User: Which surface of bacterial pyridoxine 5'-phosphate synthase is in play for this 69-residue minibinder?

Target: MSTKLGVNVDHIATIREARKGKEPDPVAAAMIAELAGCNGITAHLREDKRHIQDRDIRLLRGTVTTKLNLEMAPTQAMVQFAINRQPDMVTLVPEVHTELSTEDGLNVSAKIDELAKYIMTLRNNDIQVSVFIDAETEQVKAAKKVGANYVEFNTGKYATAFELGSREEVDREISALQDMTVLAHKYGLNVLAGRGLNYRNVEAVAQIDGIDEIIIGHSIVSRAALVGMERAVKEMIEAIRG

Starting binder: GAEDRYFRKRIADLRSQIRVIGIAIRLVRLAFGEGRPDVQATLDRLRRWRAEVRAQLRATEAEYRRRRS

Predicted complex (target, then binder):
């Protein structure tokens, strides 16, 4: 079985919110993405509600048939929201304080006690928990300590190296992802990957043994603006297969 | 009052849900047609969901009218 694809629908909501309108709706985009063959739907509810709104998560929960993954900051309010909305999975990401997305993964090792408590609460409510982290030994060890089910490795450095054309840096970043995937599996953690992946750079990550699923948003939505969501998703599945 | 505002907001939310589900049904049909079993299953699920929301709307509207009379 080739690596699975999770589709992040945040940027469908970004377009909707640019005019405070009703379209495009991330619920419809999610249905099309699932029918095109993706294996899960991801949506990030930011504290500032820049794109995804509370109602989007509620409606997605009612319609998604593959898997609903809620990305959120690790706060008490968001933990309660997740318990109320019952996604299949929560991915803990750094708190976003600006218009720009953060470049770094969550620093799990700095907040082990706090995160372990939130993760225990989520898991006790039958929600699987992933932590979005940089591919570093300290963070993988911390992910195990806090009781996460998954790690999602930040592929941003790989994506940047790929765009700059630095073969040495690309090789180093792929090696880091490979090594940390092995370590994560030794700890019983399942492995996801995301951030900055596109039709040109995804294959090398998809070929890493042990990565279960790749999460992609912006590249798919950008392609969908030109060819539609169905074709954009099918093309990404093909790119993952190689 | 507060009760009136609650009912108006809930009715508006239910109507919005019906509209969104209708759009999703139309777009799925345009993108995929209706021949594939998985597409048909998705459309049937969306139609059932819309029917449930419509029933909730009717019940909410009836309850609102009862409380106002």
């Amino acid at each position: 079985m080739s690596t699975k694809l999770g589709v992040n629908v945040d940027h469908i909501a970004t377009i909707r919110e640019a005019r405070k309108g009703k379209e495009p709706d991330p619920v419809a985009a999610a249905m099309i993405a699932e029918l095109a063959g993706c294996n899960g739907i991801t949506a990030h509810l930011r504290e500032d509600k820049r794109h995804i709104q509370d109602r989007d998560i509620r409606l997605l929960r009612g319609t998604v048939t593959t898997k609903l993954n809620l990305e959120m900051a690790p706060t008490q309010a968001m933990v309660q929201f997740a318990i109320n909305r019952q996604p299949d999975m929560v991915t803990l990401v750094p708190e976003v304080h600006t218009e720009l997305s953060t470049e770094d993964g969550l620093n799990v090792s700095a907040k082990i006690d706090e995160l372990a408590k939130y993760i225990m609460t989520l898991r006790n409510n039958d929600i699987q928990v992933s932590v979005f982290i940089d591919a570093e030994t300290e963070q993988v060890k911390a992910a195990k300590k806090v009781g996460a089910n998954y790690v999602e490795f930040n592929t941003g450095k790989y994506a940047t190296a790929f765009e700059l054309g630095s073969r040495e840096e690309v090789d180093r970043e792929i090696s880091a992802l490979q090594d940390m995937t092995v370590l994560a599996h030794k700890y019983g953690l399942n492995v996801l990957a995301g951030r900055g992946l596109n039709y040109r750079n995804v294959e090398a990550v998809a070929q890493i043994d042990g990565i279960d699923e790749i999460i992609i948003g912006h590249s798919i939505v950008s392609r969908a603006a030109l060819v539609g969501m169905e074709r954009a998703v099918k093309e990404m599945i093909e790119a993952i297969r190689g | 009052g507060a009760e009136d505002r609650y009912f108006r907001k809930r009715i508006a939310d239910l109507r919005s849900q019906i509209r969104v589900i209708g759009i999703a049904i139309r777009l799925v049909r345009l993108a995929f047609g209706e021949g594939r079993p998985d597409v048909q299953a998705t459309l049937d699920r969306l139609r059932r969901w819309r029917a449930e929301v419509r029933a909730q709307l009717r019940a909410t509207e009836a309850e609102y009218r009862r409380r106002r009379s």

Model: A mostly helical patch, where the target's nonpolar A28, M31, I32, L35 and L59 lie among charged residues such as K22, D25, E34, R55 and R58. All structures and binding effects here are a model's plausible estimates, not measurements. Each mutant is compared with the parent, the best design so far.

User: Does R36V make the binder better or worse?

Model: Worse, by prediction. Valine removes a positive charge from the loop between the binder's two helices. Neither version can be placed reliably on the target, so contacts offer no explanation.

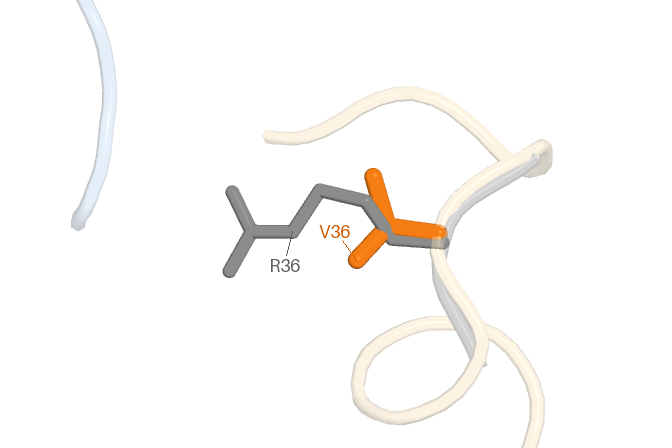
R36V is shown with no target residue near enough to draw, in a scheme where old side chains are gray, new ones orange and target residues blue. Here and below, any dashes link polar atoms that lie close in one sampled model; the description keeps to bonds found in a majority of the models.

User: What is the effect of R19K, V20A and R36E together?

Model: Negative, as modelled. The first helix keeps a positive charge at 19 and loses bulk at 20, while the loop charge reverses. The binder's placement stays uncertain, and no single substitution can be blamed.

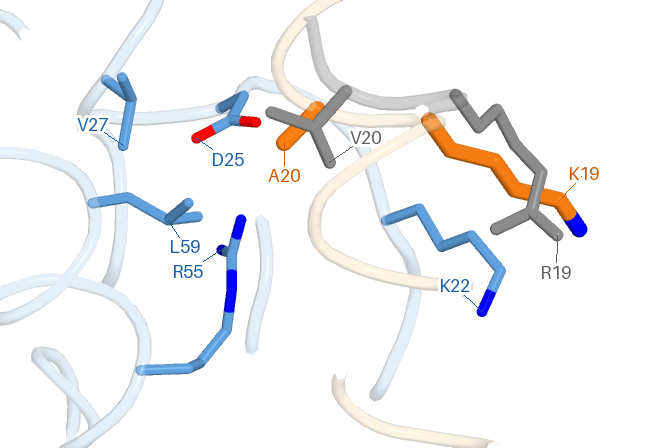
V20A and R19K appear with target K22, D25, V27, R55 and L59.

User: Does V28L enhance binding?

Model: No, it reduces predicted binding. Leucine lengthens a nonpolar side chain on the first helix, but without a dependable pose the cause is unclear.

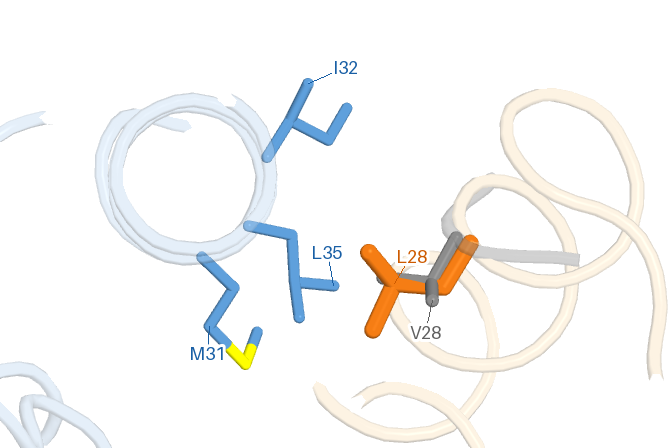
V28L is shown beside target M31, I32 and L35.

User: Is V28F a better or a worse binder?

Model: A worse one, the model suggests, again with no settled pose. Both larger replacements rank below valine, which may mean room at binder position 28 is limited.

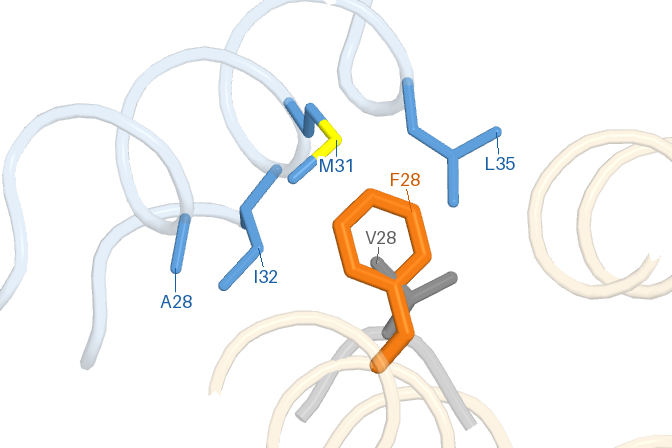
V28F is drawn with target A28, M31, I32 and L35.

User: How do A24I, D38S and R45A affect binding?

Model: Negatively, by prediction. The mutant adds bulk to the first helix and removes two charges from the second. Its docking is too uncertain to interpret, and the starting binder remains the parent.

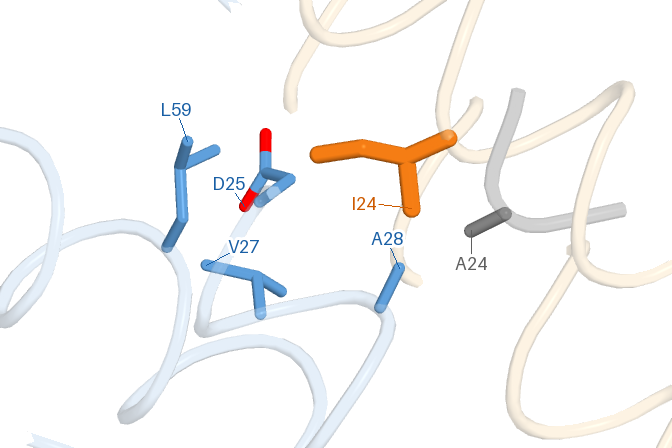
A24I appears near target D25, V27, A28 and L59.

User: Does combining R19E, V20Q and L27D enhance binding?

Model: Yes, it greatly enhances predicted binding, and this mutant becomes the parent. The binder now takes a defined pose, with all three first-helix positions touching the target. Its E19 forms a salt bridge with target K22, which the old arginine might have repelled. Its Q20 hydrogen-bonds to target D25, R55 and D56, as a valine side chain cannot, and rests against D25 and L59. Its D27 lies against target A28. Polar side chains seem to suit this charged region, though the three substitutions share the credit.

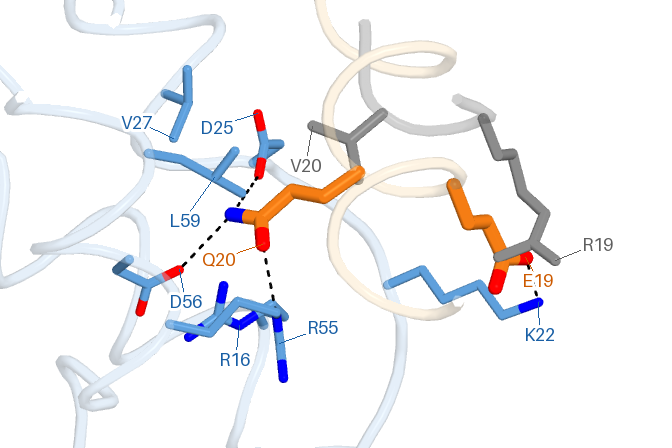
V20Q and R19E are shown with target residues including K22, D25, R55 and D56.

User: Do D13V, Q17I and D27Y make it better or worse?

Model: Far worse, as computed. On the first helix, V13 loses the aspartate's salt bridge to target R58, while I17 touches target R55 and L59 as glutamine does. Y27 leaves target A28 to hydrogen-bond with target E23. The binder's T42 and R45 also lose contact with target M31 and T65, respectively, so the combination may shift the second helix.

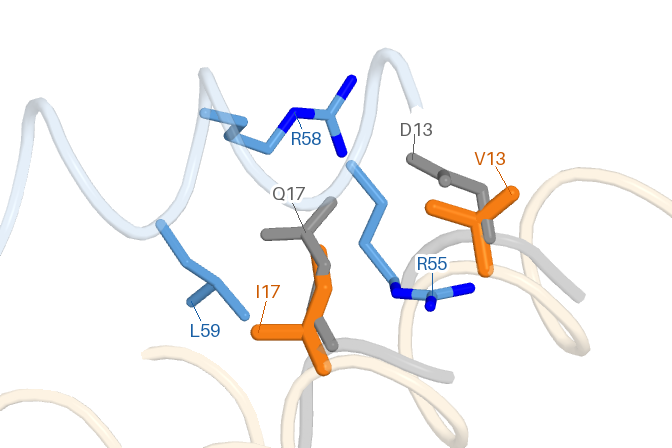
Q17I and D13V appear with target R55, R58 and L59.

User: What is the effect of R36F?

Model: Strongly negative, by prediction. The parent's loop arginine pairs with target E230, despite lying near the positive target K234. With phenylalanine, the whole pose becomes uncertain. The lost charge pair or the added ring could be responsible.

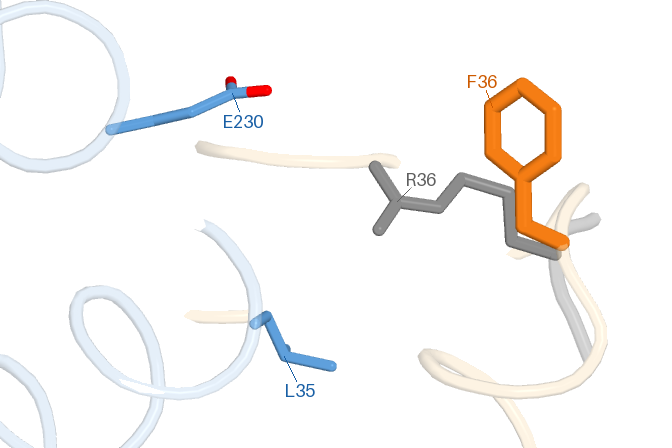
R36F is drawn beside target L35 and E230.

User: Does Q56D enhance binding?

Model: No, predicted binding is about the same, and the parent stays. Neither side chain at this second-helix position keeps a lasting contact with the target.

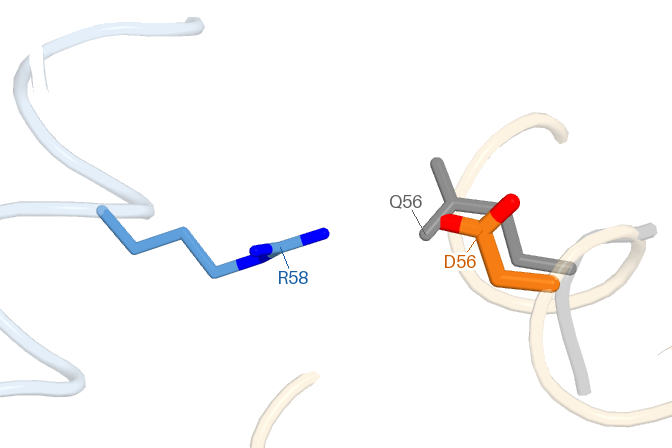
Q56D is shown with target R58.

User: Does W49M give a better or a worse binder?

Model: A far better one, as modelled, and it is carried forward. On the second helix, tryptophan lies against target L59 and G62. Methionine keeps both contacts and adds target T63. Its slim, flexible chain probably fits this surface better than a broad, rigid ring.

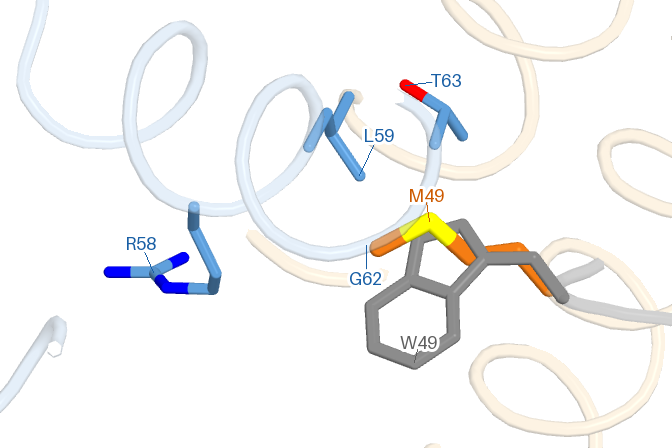
W49M appears with target R58, L59, G62 and T63.

User: What effect do D13E, I21W and A24Y have?

Model: A strongly negative one, by prediction. Along the first helix, position 13 loses its faint contact with target R55, and 21 switches from target L59 to T63. Y24 keeps alanine's contacts with target V27 and A28, reaches M31, and hydrogen-bonds to D25 and R55. However, binder Q17 leaves target L59, and binder E19 loses its bridge to target K22. The large rings may prop the helix out of position, so added contacts need not mean a better fit.

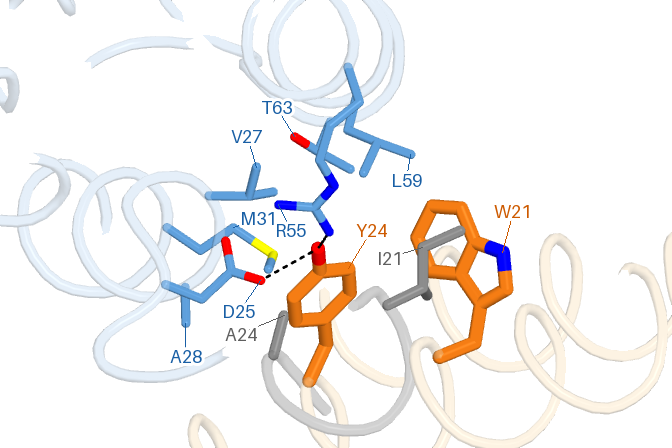
A24Y and I21W are shown with target residues including D25, M31, R55, L59 and T63.

User: Does F32Y enhance binding?

Model: No, modelled binding is essentially unaltered, so phenylalanine stays. Late in the first helix, either ring sits against target I32, L35 and E230. Tyrosine adds hydrogen bonds to the backbone of target I32 and A36, which may only repay the cost of taking its hydroxyl out of water.

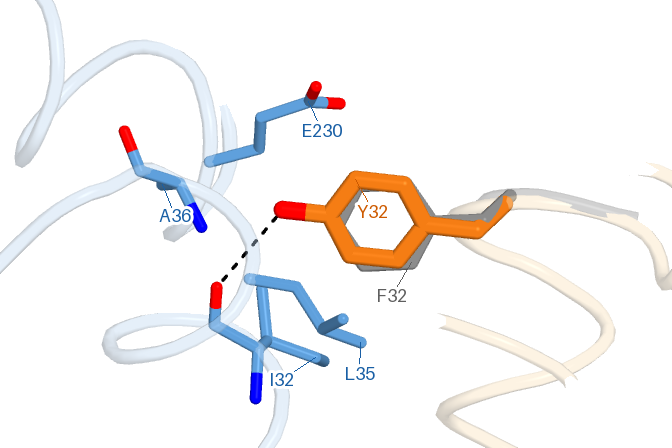
F32Y is drawn with target I32, L35, A36 and E230.

User: On the current parent, is Q56D better or worse?

Model: Better, by prediction, and it joins the parent. Where glutamine has no stable partner, D56 forms a salt bridge with target R58, and binder E52 gains one too. This parent differs from the one in the earlier Q56D comparison only by W49M, so methionine may let these acids reach the arginine.

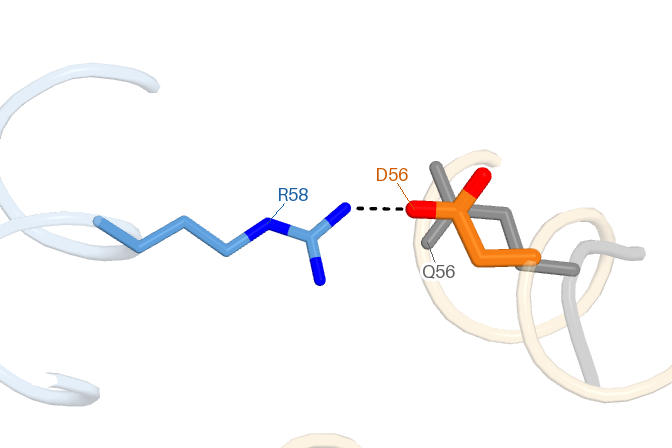
Q56D appears beside target R58.

User: What is the predicted effect of E52F?

Model: Neutral, so glutamate stays. This second-helix position trades its salt bridge for a glancing touch on target R58, and binder M49 loses contact with that arginine. The bridge seems dispensable, perhaps because binder D56 still supplies a negative charge.

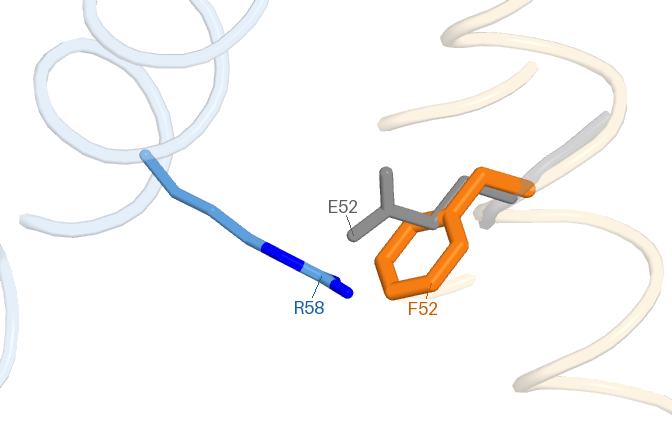
E52F is shown next to target R58.

User: Do I21L, R36P and D56E enhance binding?

Model: No, expected binding is comparable, and the parent is kept. Binder L21 meets target L59 as isoleucine does. Binder E56 preserves the bridge to target R58, though binder E52 loses its own. In the loop, R36 only grazes target L35 and E230 in this parent, which may explain why proline, with no stable contact, is tolerated.

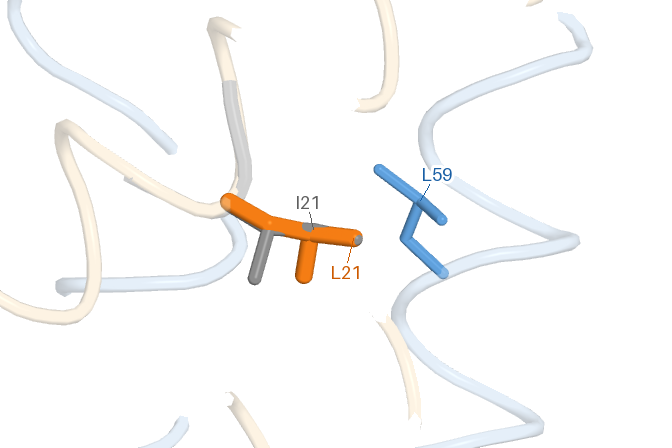
I21L is drawn with target L59.

User: Do Q20Y, R45L and D56Y make a better or a worse binder?

Model: A far worse one, as computed, with no reliable pose. In the parent, Q20 hydrogen-bonds to target D25, R55 and D56. Binder R45 pairs with target E34, bonds to the backbone of T63 and touches T65, while the binder's own D56 pairs with target R58. Disturbing polar anchors on both helices probably explains the drop, but their shares cannot be separated.

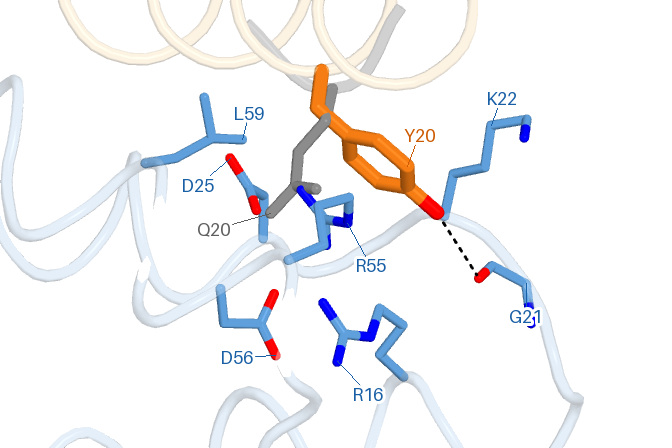
Q20Y appears with target residues including K22, D25, R55, D56 and L59.

User: What is the effect of S16Q?

Model: Neutral, by prediction, so serine stays. On the first helix, serine just brushes target R55, whereas glutamine leans on it and forms a hydrogen bond. Immobilizing the longer side chain may offset that gain.

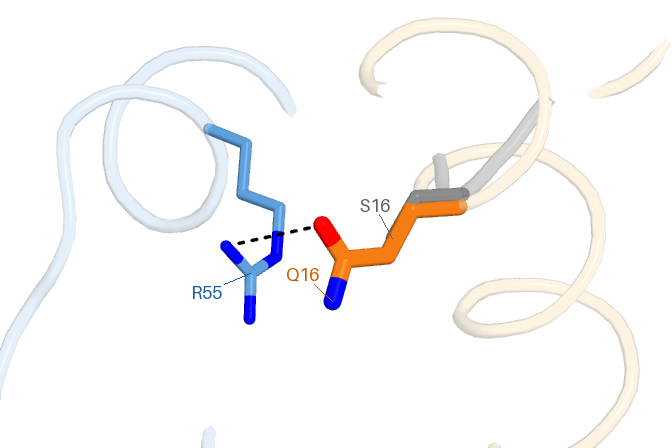
S16Q is shown beside target R55.

User: Which design ranks best overall?

Model: The one carrying R19E, V20Q, L27D, W49M and Q56D. It has a confidently modelled interface and is predicted to bind far better than the starting binder.

Its sequence: GAEDRYFRKRIADLRSQIEQIGIAIRDVRLAFGEGRPDVQATLDRLRRMRAEVRADLRATEAEYRRRRS

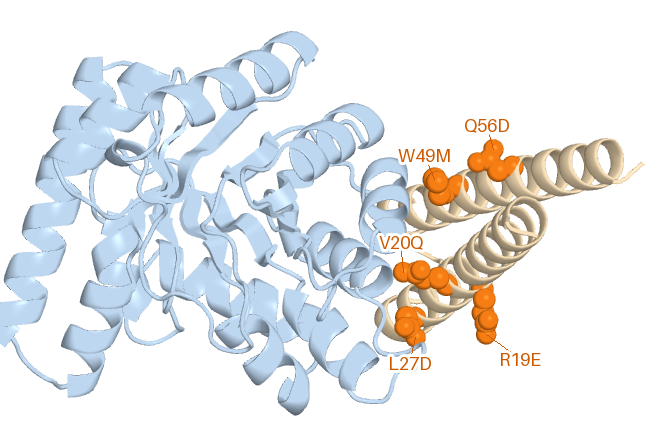
The whole complex shows the target in pale blue and the binder in pale orange, with side chains that differ from the start as orange spheres.

User: What does this target want from a binder?

Model: The predictions favor a nonpolar center with matched polar edges. Binder I21, A24, V28, A31, F32, V39, T42 and L46 cover target A28, M31, I32, L35 and L59, and a flexible methionine at 49 fits against target G62 and T63. Around them, the favored binder has an acid at 19 for target K22, glutamine at 20 for target D25, R55 and D56, arginine at 45 for target E34 and, alongside M49, an acid at 56 for target R58. Support for 19, 20 and 45, as for aspartate at 27, comes from contacts and combined substitutions only.

The predictions disfavor tryptophan at binder position 49, phenylalanine at 36, and the combinations that put large rings at 20, 21, 24 or 27. Extra hydrogen bonds from 16 or 32 bring no clear predicted gain.